The target is a DUF192 domain-containing protein from Acidobacteriota.

Target sequence: MATQKPNRFYVYNTTRETFVATEAKLADGYVSRLVGLLGKTRRWARPGQGLWIVPSHGVHTIGMLFAIDLVFLDRDGRVVHTEEYVRPFRISRVTLKAQSVLELPPYTVFRSGTQVGDRLEIGKVDGRPGVTMDDRAPAR

Starting minibinder sequence: MSKLEELAYDLAYASRGPLPGKSLDEMIRIIARRYGLTPEEYAEFRRLAHKYHPEALAEEAEEERRQ

Predicted complex (target, then binder):
Amino acid sequence: MATQKPNRFYVYNTTRETFVATEAKLADGYVSRLVGLLGKTRRWARPGQGLWIVPSHGVHTIGMLFAIDLVFLDRDGRVVHTEEYVRPFRISRVTLKAQSVLELPPYTVFRSGTQVGDRLEIGKVDGRPGVTMDDRAPAR
Amino acid sequence: MSKLEELAYDLAYASRGPLPGKSLDEMIRIIARRYGLTPEEYAEFRRLAHKYHPEALAEEAEEERRQ
């Protein structure tokens, strides 16, 4: 029986050749975007975790219990802004250049070497049967 | 908990598991430089990070046993 983790996404920095996340969740509904990481503890903040909030031009950490990193992406997956070690009870920069935001464990930006201008690739993880974000044209 | 303790505690928990990238000691150096820690603060930060890291790993191992 398949007991895989549904709706998990990898986030790979193709510019730096490093993983930003290996099992991120997508938050694309009104409630999920509003809730974010509310109620999570540092146990959530394992390397490889993340929350990809789409659409988003900015986020807040009001009600959070630990610090996080933020990576802001444009429509093409390019990094337009980063914020490192954002403590609870803050409001991030708000910018229309960003079309989505990744909420990540603290220190993820440093660990991955991610910088503004880098290109991130986001795709679905093998932990879900029949799902892949590899939309490349079939080899012929 | 002091700012230094908080930084070290969060680093220890964020350093659980085999994500490719920088080691705990490399991360300690990067963070200390980023925040401009004095030599005394660096020594304390390093000590705290190494104190908390095994605790974070042990807590993760206990959680897995409860499954």

All structures and changes in binding described here are computed predictions, not laboratory measurements.

## Step 1: Y9L

The mutation Y9L, in the binder's first helix, ranks higher than the starting design. Both tyrosine and leucine lie against target R42, so this contact needs no aromatic ring. Nearby, binder D10 now touches target P106, binder Y13 reaches target R43, and binder L7 adds a backbone hydrogen bond to target Y85. The smaller side chain may let the helix settle more closely. This design becomes the reference, the best so far and the basis for further mutation.

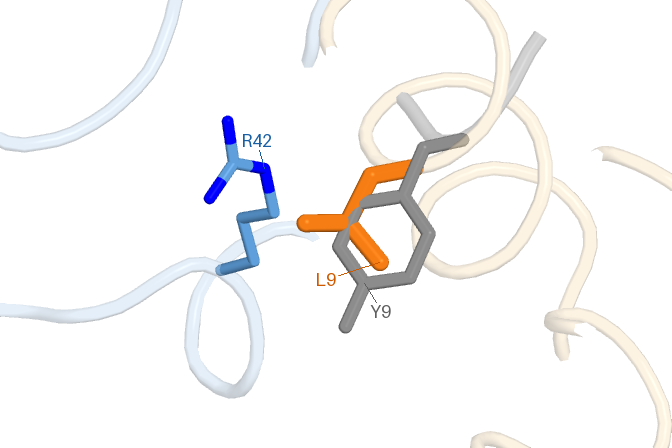
Y9L beside target R42, with the old side chain in gray, the new one in orange and the target in blue. In every panel, a dashed line is a polar contact in that particular model; the text goes by what most predictions agree on, which may be fewer bonds.

## Step 2: P20Y and E60D

Together, P20Y in the binder's loop and E60D in helix 3 give a predicted gain. Proline has no lasting contact with the target, whereas tyrosine hydrogen bonds to the backbone of target F19 and V20 and rests against R111 and S112. Binder D60 forms a salt bridge with target R46, which the glutamate only grazes in the reference.

Binder D10 loses its contact with target P106, and binder S15 its hydrogen bond to target R111. Either mutation could account for the gain, and both enter the new reference.

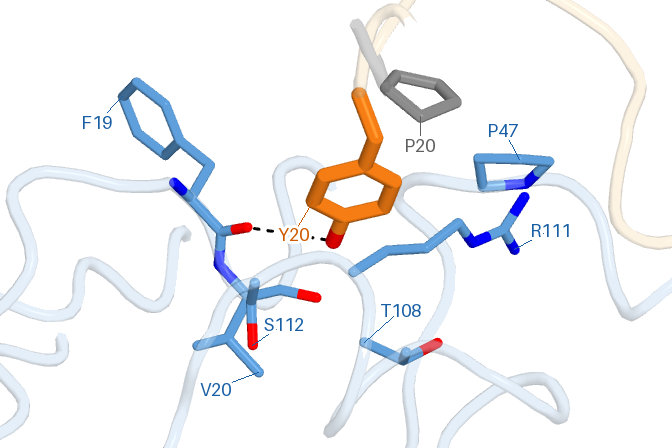
P20Y with target F19, V20, R111 and S112.

## Step 3: D60W

D60W ranks lower than the reference. The salt bridge from helix 3 to target R46 gives way to a glancing contact with tryptophan. Although binder S15 recovers its hydrogen bond to target R111, an acid seems to suit this arginine better than a large neutral ring. The binder keeps D60.

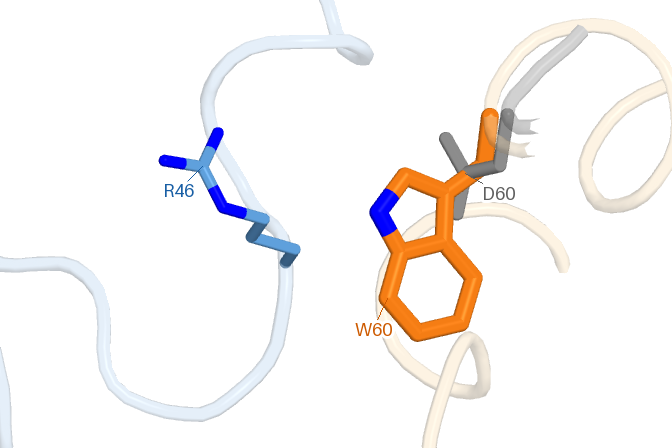
D60W next to target R46.

## Step 4: Y13Q and L19F

Combining Y13Q in helix 1 with L19F in the loop brings a large predicted loss. In the reference, binder Y13 lies against target R42 and R43, and binder L19 against target P47. The variant cannot be placed reliably on the target, so its contacts are unknown. Removing a ring from the arginines or crowding the proline could be responsible, and neither mutation is kept.

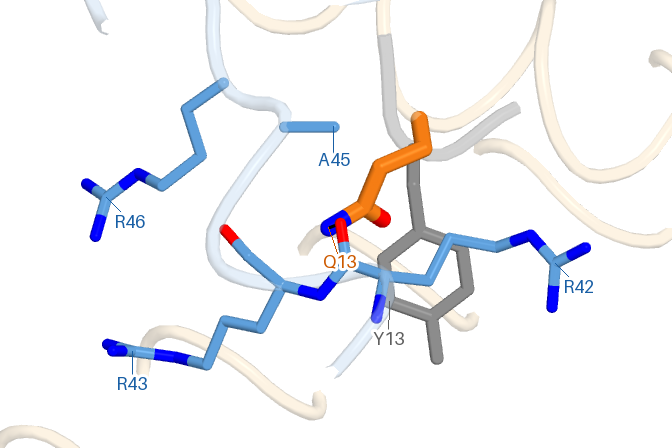
Y13Q with target R42, R43, A45 and R46.

## Step 5: A14D and D60L

With A14D in helix 1 and D60L in helix 3, the design ranks far lower. Binder A14 normally sits against target P106 and makes a backbone hydrogen bond to R111, while binder D60 pairs with target R46. No dependable complex emerges for the variant. Aspartate may fit poorly in the space alanine occupies, and leucine cannot form a salt bridge, but the two effects are not separated. The reference stands.

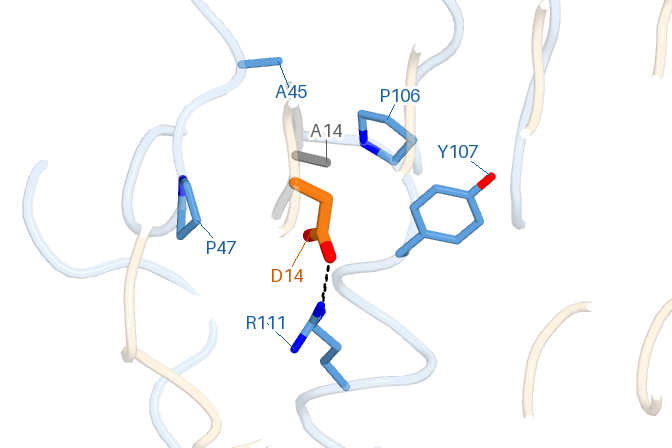
A14D among target P47, P106, Y107 and R111.

## Step 6: L11M and Y13R

The helix 1 mutations L11M and Y13R produce a large predicted loss and are discarded. The reference sets binder L11 against target Y107 and binder Y13 against target R42 and R43, but the variant's position is uncertain. Repulsion between the new arginine and the target's arginines is plausible, though the more flexible methionine may also contribute.

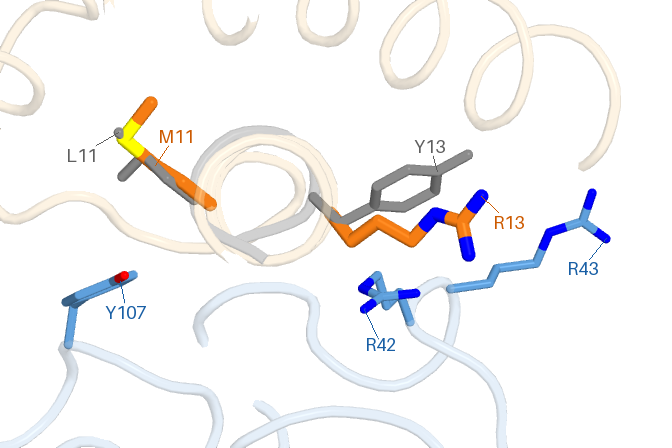
Y13R and L11M overlaid on the reference pose, with target R42, R43 and Y107.

## Step 7: Y20I

On its own, the loop mutation Y20I ranks lower. Isoleucine touches target P47 but gives up tyrosine's hydrogen bonds to the backbone of target F19 and V20, along with its packing against R111 and S112. Binder M27 also loses contact with target R111. The result suggests that tyrosine's reach, ring and hydroxyl offer more here than a branched hydrocarbon does, and Y20 stays in the binder.

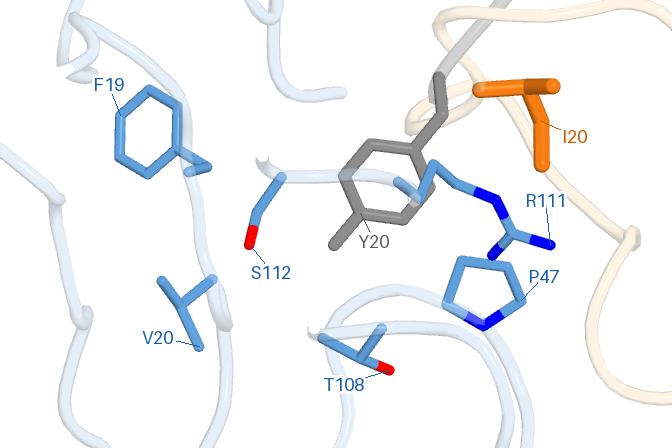
Y20I with target F19, V20, P47, R111 and S112.

## Step 8: D10E

A large predicted loss follows from D10E in helix 1. Aspartate forms a salt bridge with target R42, and both touches and hydrogen bonds to target Y85. Glutamate keeps the Y85 contacts and reaches target F66 and the backbone of A67, but it meets R42 without a salt bridge.

Elsewhere, binder A14 leaves target P106, and binder R16 and Y20 lose hydrogen bonds to the backbone of target R42 and F19, respectively. One extra methylene appears to misplace the charge and disturb the surrounding fit, so even a conservative substitution can be costly. The aspartate is retained.

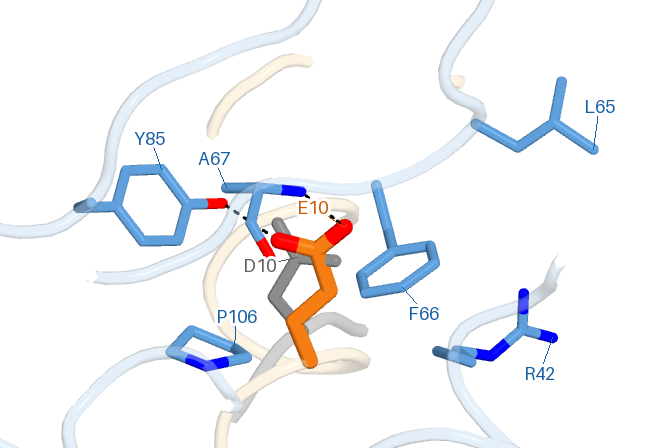
D10E among target R42, F66, A67 and Y85.

## Step 9: R16N

R16N, in the binder's loop, ranks far below the reference. Arginine hydrogen bonds to the backbone of target R42 and R43 and lies along R43 and R46, whereas asparagine merely brushes target P47. The long side chain's contacts apparently outweigh the cost of putting a positive charge near target R46. Binder R16 remains.

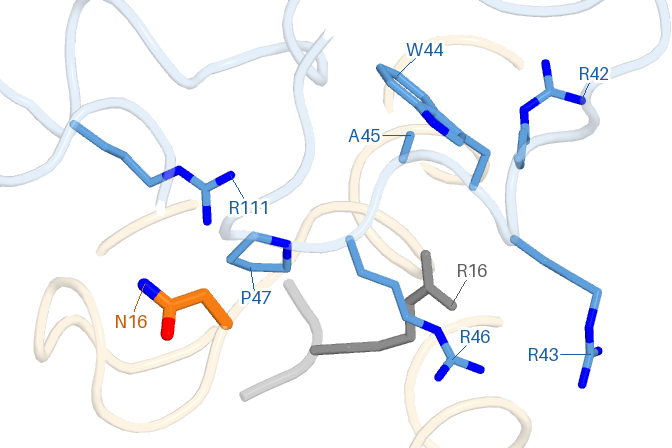
R16N with target R42, R43, R46 and P47.

## Step 10: S15H and I30W

The pairing of S15H in the loop with I30W in helix 2 gives a predicted loss. Serine only skims target R111, and histidine finds no consistent partner. Tryptophan contacts target F110, as isoleucine does. The clearer changes are indirect: binder A14 loses its backbone hydrogen bond to target R111, and binder Y20 loses both of its bonds to the target backbone. Either mutation might shift the loop, and neither is carried forward.

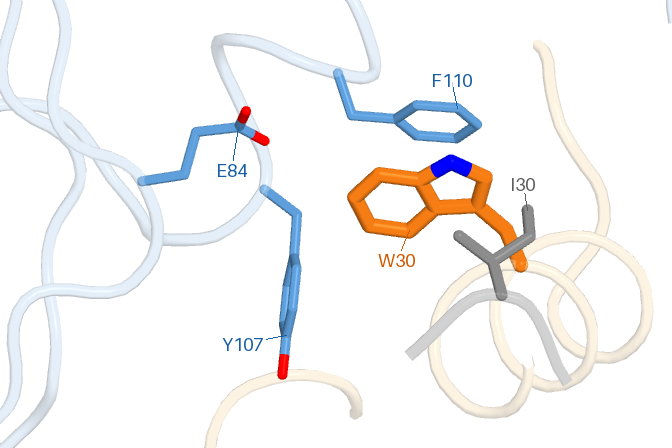
I30W beside target E84, Y107 and F110.

## Step 11: D10V

With D10V the design ranks far lower, leaving the reference unchanged. There is no trustworthy structure of the new complex, but valine can supply neither aspartate's salt bridge to target R42 nor its side-chain hydrogen bond to target Y85. Taken with D10E, this suggests that the position needs both a negative charge and a short side chain.

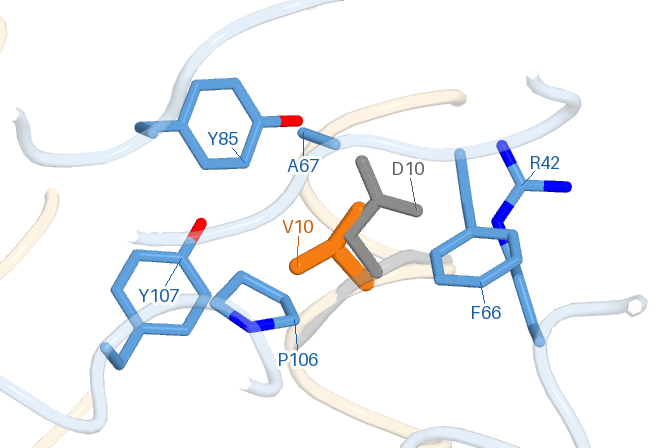
D10V overlaid on the reference pose, with target R42, F66, A67 and Y85.

## Step 12: D10S and Y20S

Introducing two serines, D10S and Y20S, causes a large predicted loss. The binder's placement becomes unreliable, so any explanation rests on the old contacts. Serine lacks the charge that binder D10 offers target R42, and is probably too short to reach the backbone of target F19 and V20 as binder Y20 does. Both mutations are dropped.

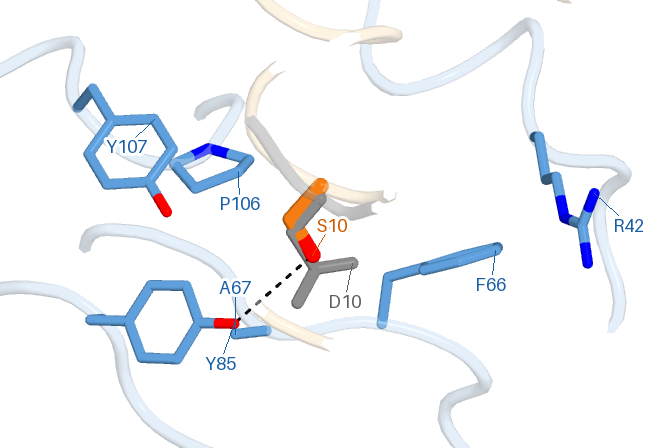
D10S with target R42, Y85, P106 and Y107.

## Step 13: A14E and E59I

The variant carrying A14E in helix 1 and E59I in helix 3 ranks far lower and is set aside. Its contacts cannot be read with confidence. Glutamate adds bulk and charge where alanine meets target P106, while isoleucine removes the acid that pairs with target R43. As in step 5, an acid at binder position 14 comes with the removal of a helix 3 acid, so neither change can be blamed alone.

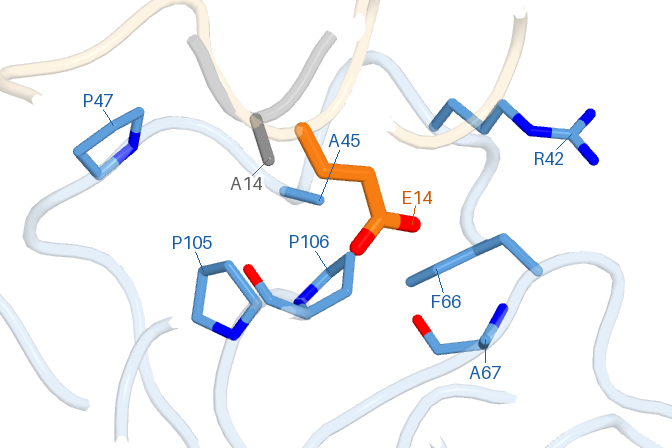
A14E overlaid on the reference pose, near target R42, A45, P47 and P106.

## Step 14: E6D and L9I

E6D and L9I, both in helix 1, yield a predicted loss. Binder E6 forms a salt bridge with target R87, whereas the shorter aspartate pairs with target R42 and makes a backbone hydrogen bond to Y85. Isoleucine preserves leucine's contact with target R42, but binder M27 separates from target Y107. The change of salt bridge partner may matter, as may isoleucine's weaker preference for helices. The reference keeps E6 and L9.

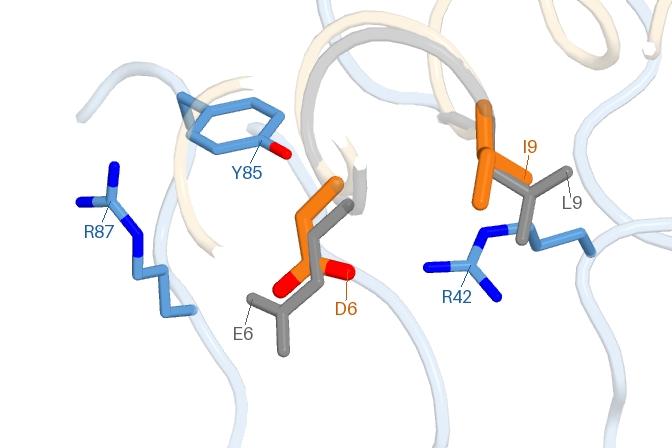
E6D and L9I with target R42, Y85 and R87.

## Step 15: D10A and Y20L

D10A with Y20L ranks far lower, and neither is adopted. The prediction gives no credible arrangement of the two chains. Both new side chains are nonpolar, so they cannot reproduce the polar bonds from binder D10 to target R42 and Y85, or from binder Y20 to the target backbone. The earlier single mutations at these positions suggest that both could contribute.

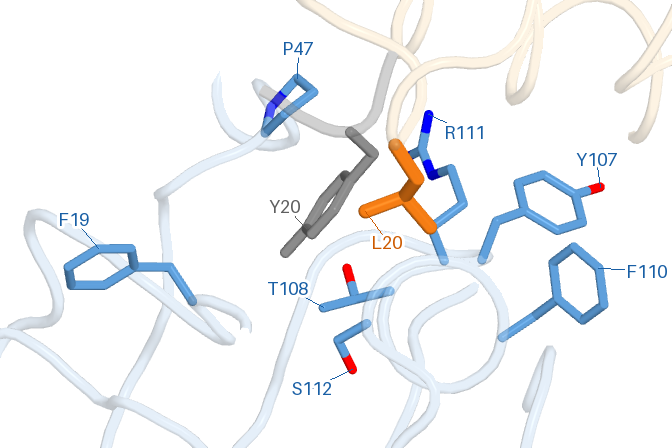
Y20L overlaid on the reference pose, with target F19, P47, R111 and S112.

## Step 16: L7E

L7E, in helix 1, brings a large predicted gain. Leucine simply rests against target Y85. Glutamate keeps that contact, adds packing and a hydrogen bond with target Y107, and forms a salt bridge with target R87. Binder A14 also gains contact with target Y107. Glutamate seems to suit this mixed surface because its methylenes can lie against the rings while its carboxylate meets polar partners. This design becomes the reference.

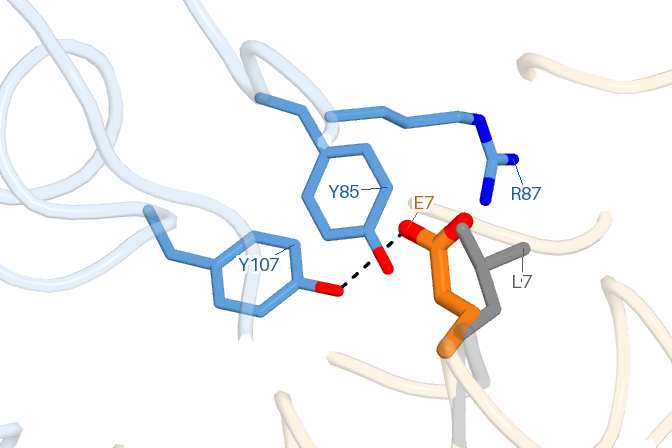
L7E with target Y85, R87 and Y107.

## Step 17: E7W

E7W ranks far below the new reference. Tryptophan still touches target Y85 but loses glutamate's salt bridge to R87 and its contacts with Y107. Binder K3 and A14 also part from target R87 and Y107, respectively. Since both leucine and tryptophan trail glutamate, polar pairing probably matters more here than hydrophobic bulk. Binder E7 is kept.

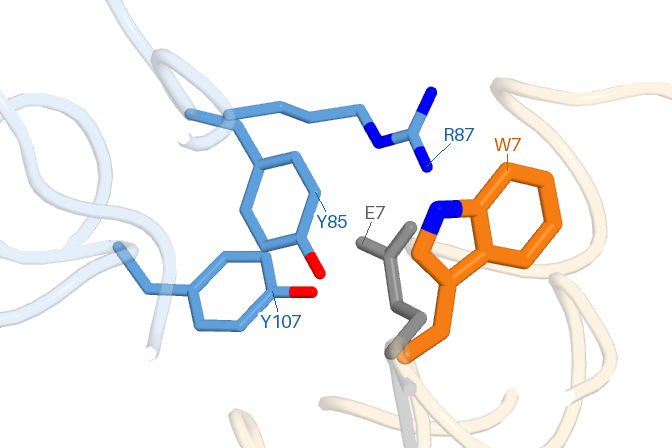
E7W with target Y85, R87 and Y107.

## What the target favors

The best design overall comes from step 16. It carries L7E, Y9L, P20Y and E60D, ranks far higher than the start, and has a confidently predicted interface.

Final sequence: MSKLEEEALDLAYASRGPLYGKSLDEMIRIIARRYGLTPEEYAEFRRLAHKYHPEALAEDAEEERRQ

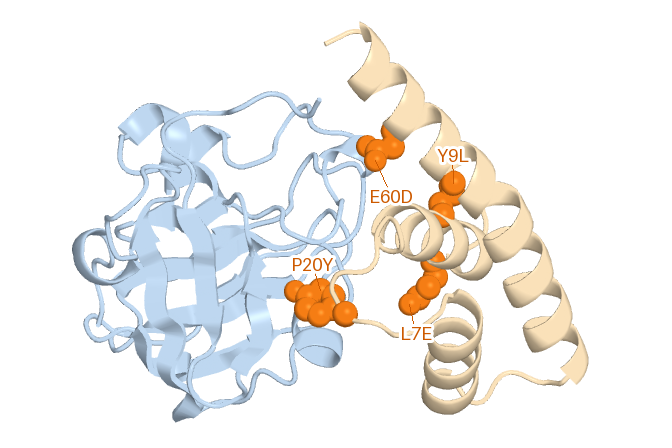
The whole final complex, with the target in pale blue, the binder in pale orange and the side chains that differ from the start as orange spheres.

The predictions favor a binder that places acids precisely against the target's arginines. In helix 1, the clearest preferences are glutamate at position 7, joining target Y85, R87 and Y107, and aspartate at position 10, joining target R42 and Y85. In helix 3, aspartate at position 60 pairs with target R46 and is preferred to tryptophan. Binder E6 adds a salt bridge to target R87, and binder E59 and E63 to target R43, though none of these is tested alone.

In the loop, the predictions favor side chains long enough to hydrogen bond to the target backbone: arginine at position 16 and tyrosine at 20. Packing surrounds these polar contacts. Leucine is preferred to tyrosine at binder position 9, against target R42. Binder Y13 covers target R42 and R43, the small A14 fits against target P106 and Y107, and binder L11, M27, I30 and I31 share the aromatic patch of target Y107 and F110, although their individual contributions are not isolated.

The predictions argue against lengthening or neutralizing binder D10, putting a large hydrophobic residue at position 7, or shortening the side chains at 16 and 20. More tentatively, because the evidence comes from paired mutations, they also disfavor removing the ring at binder position 13 or introducing an acid at 14.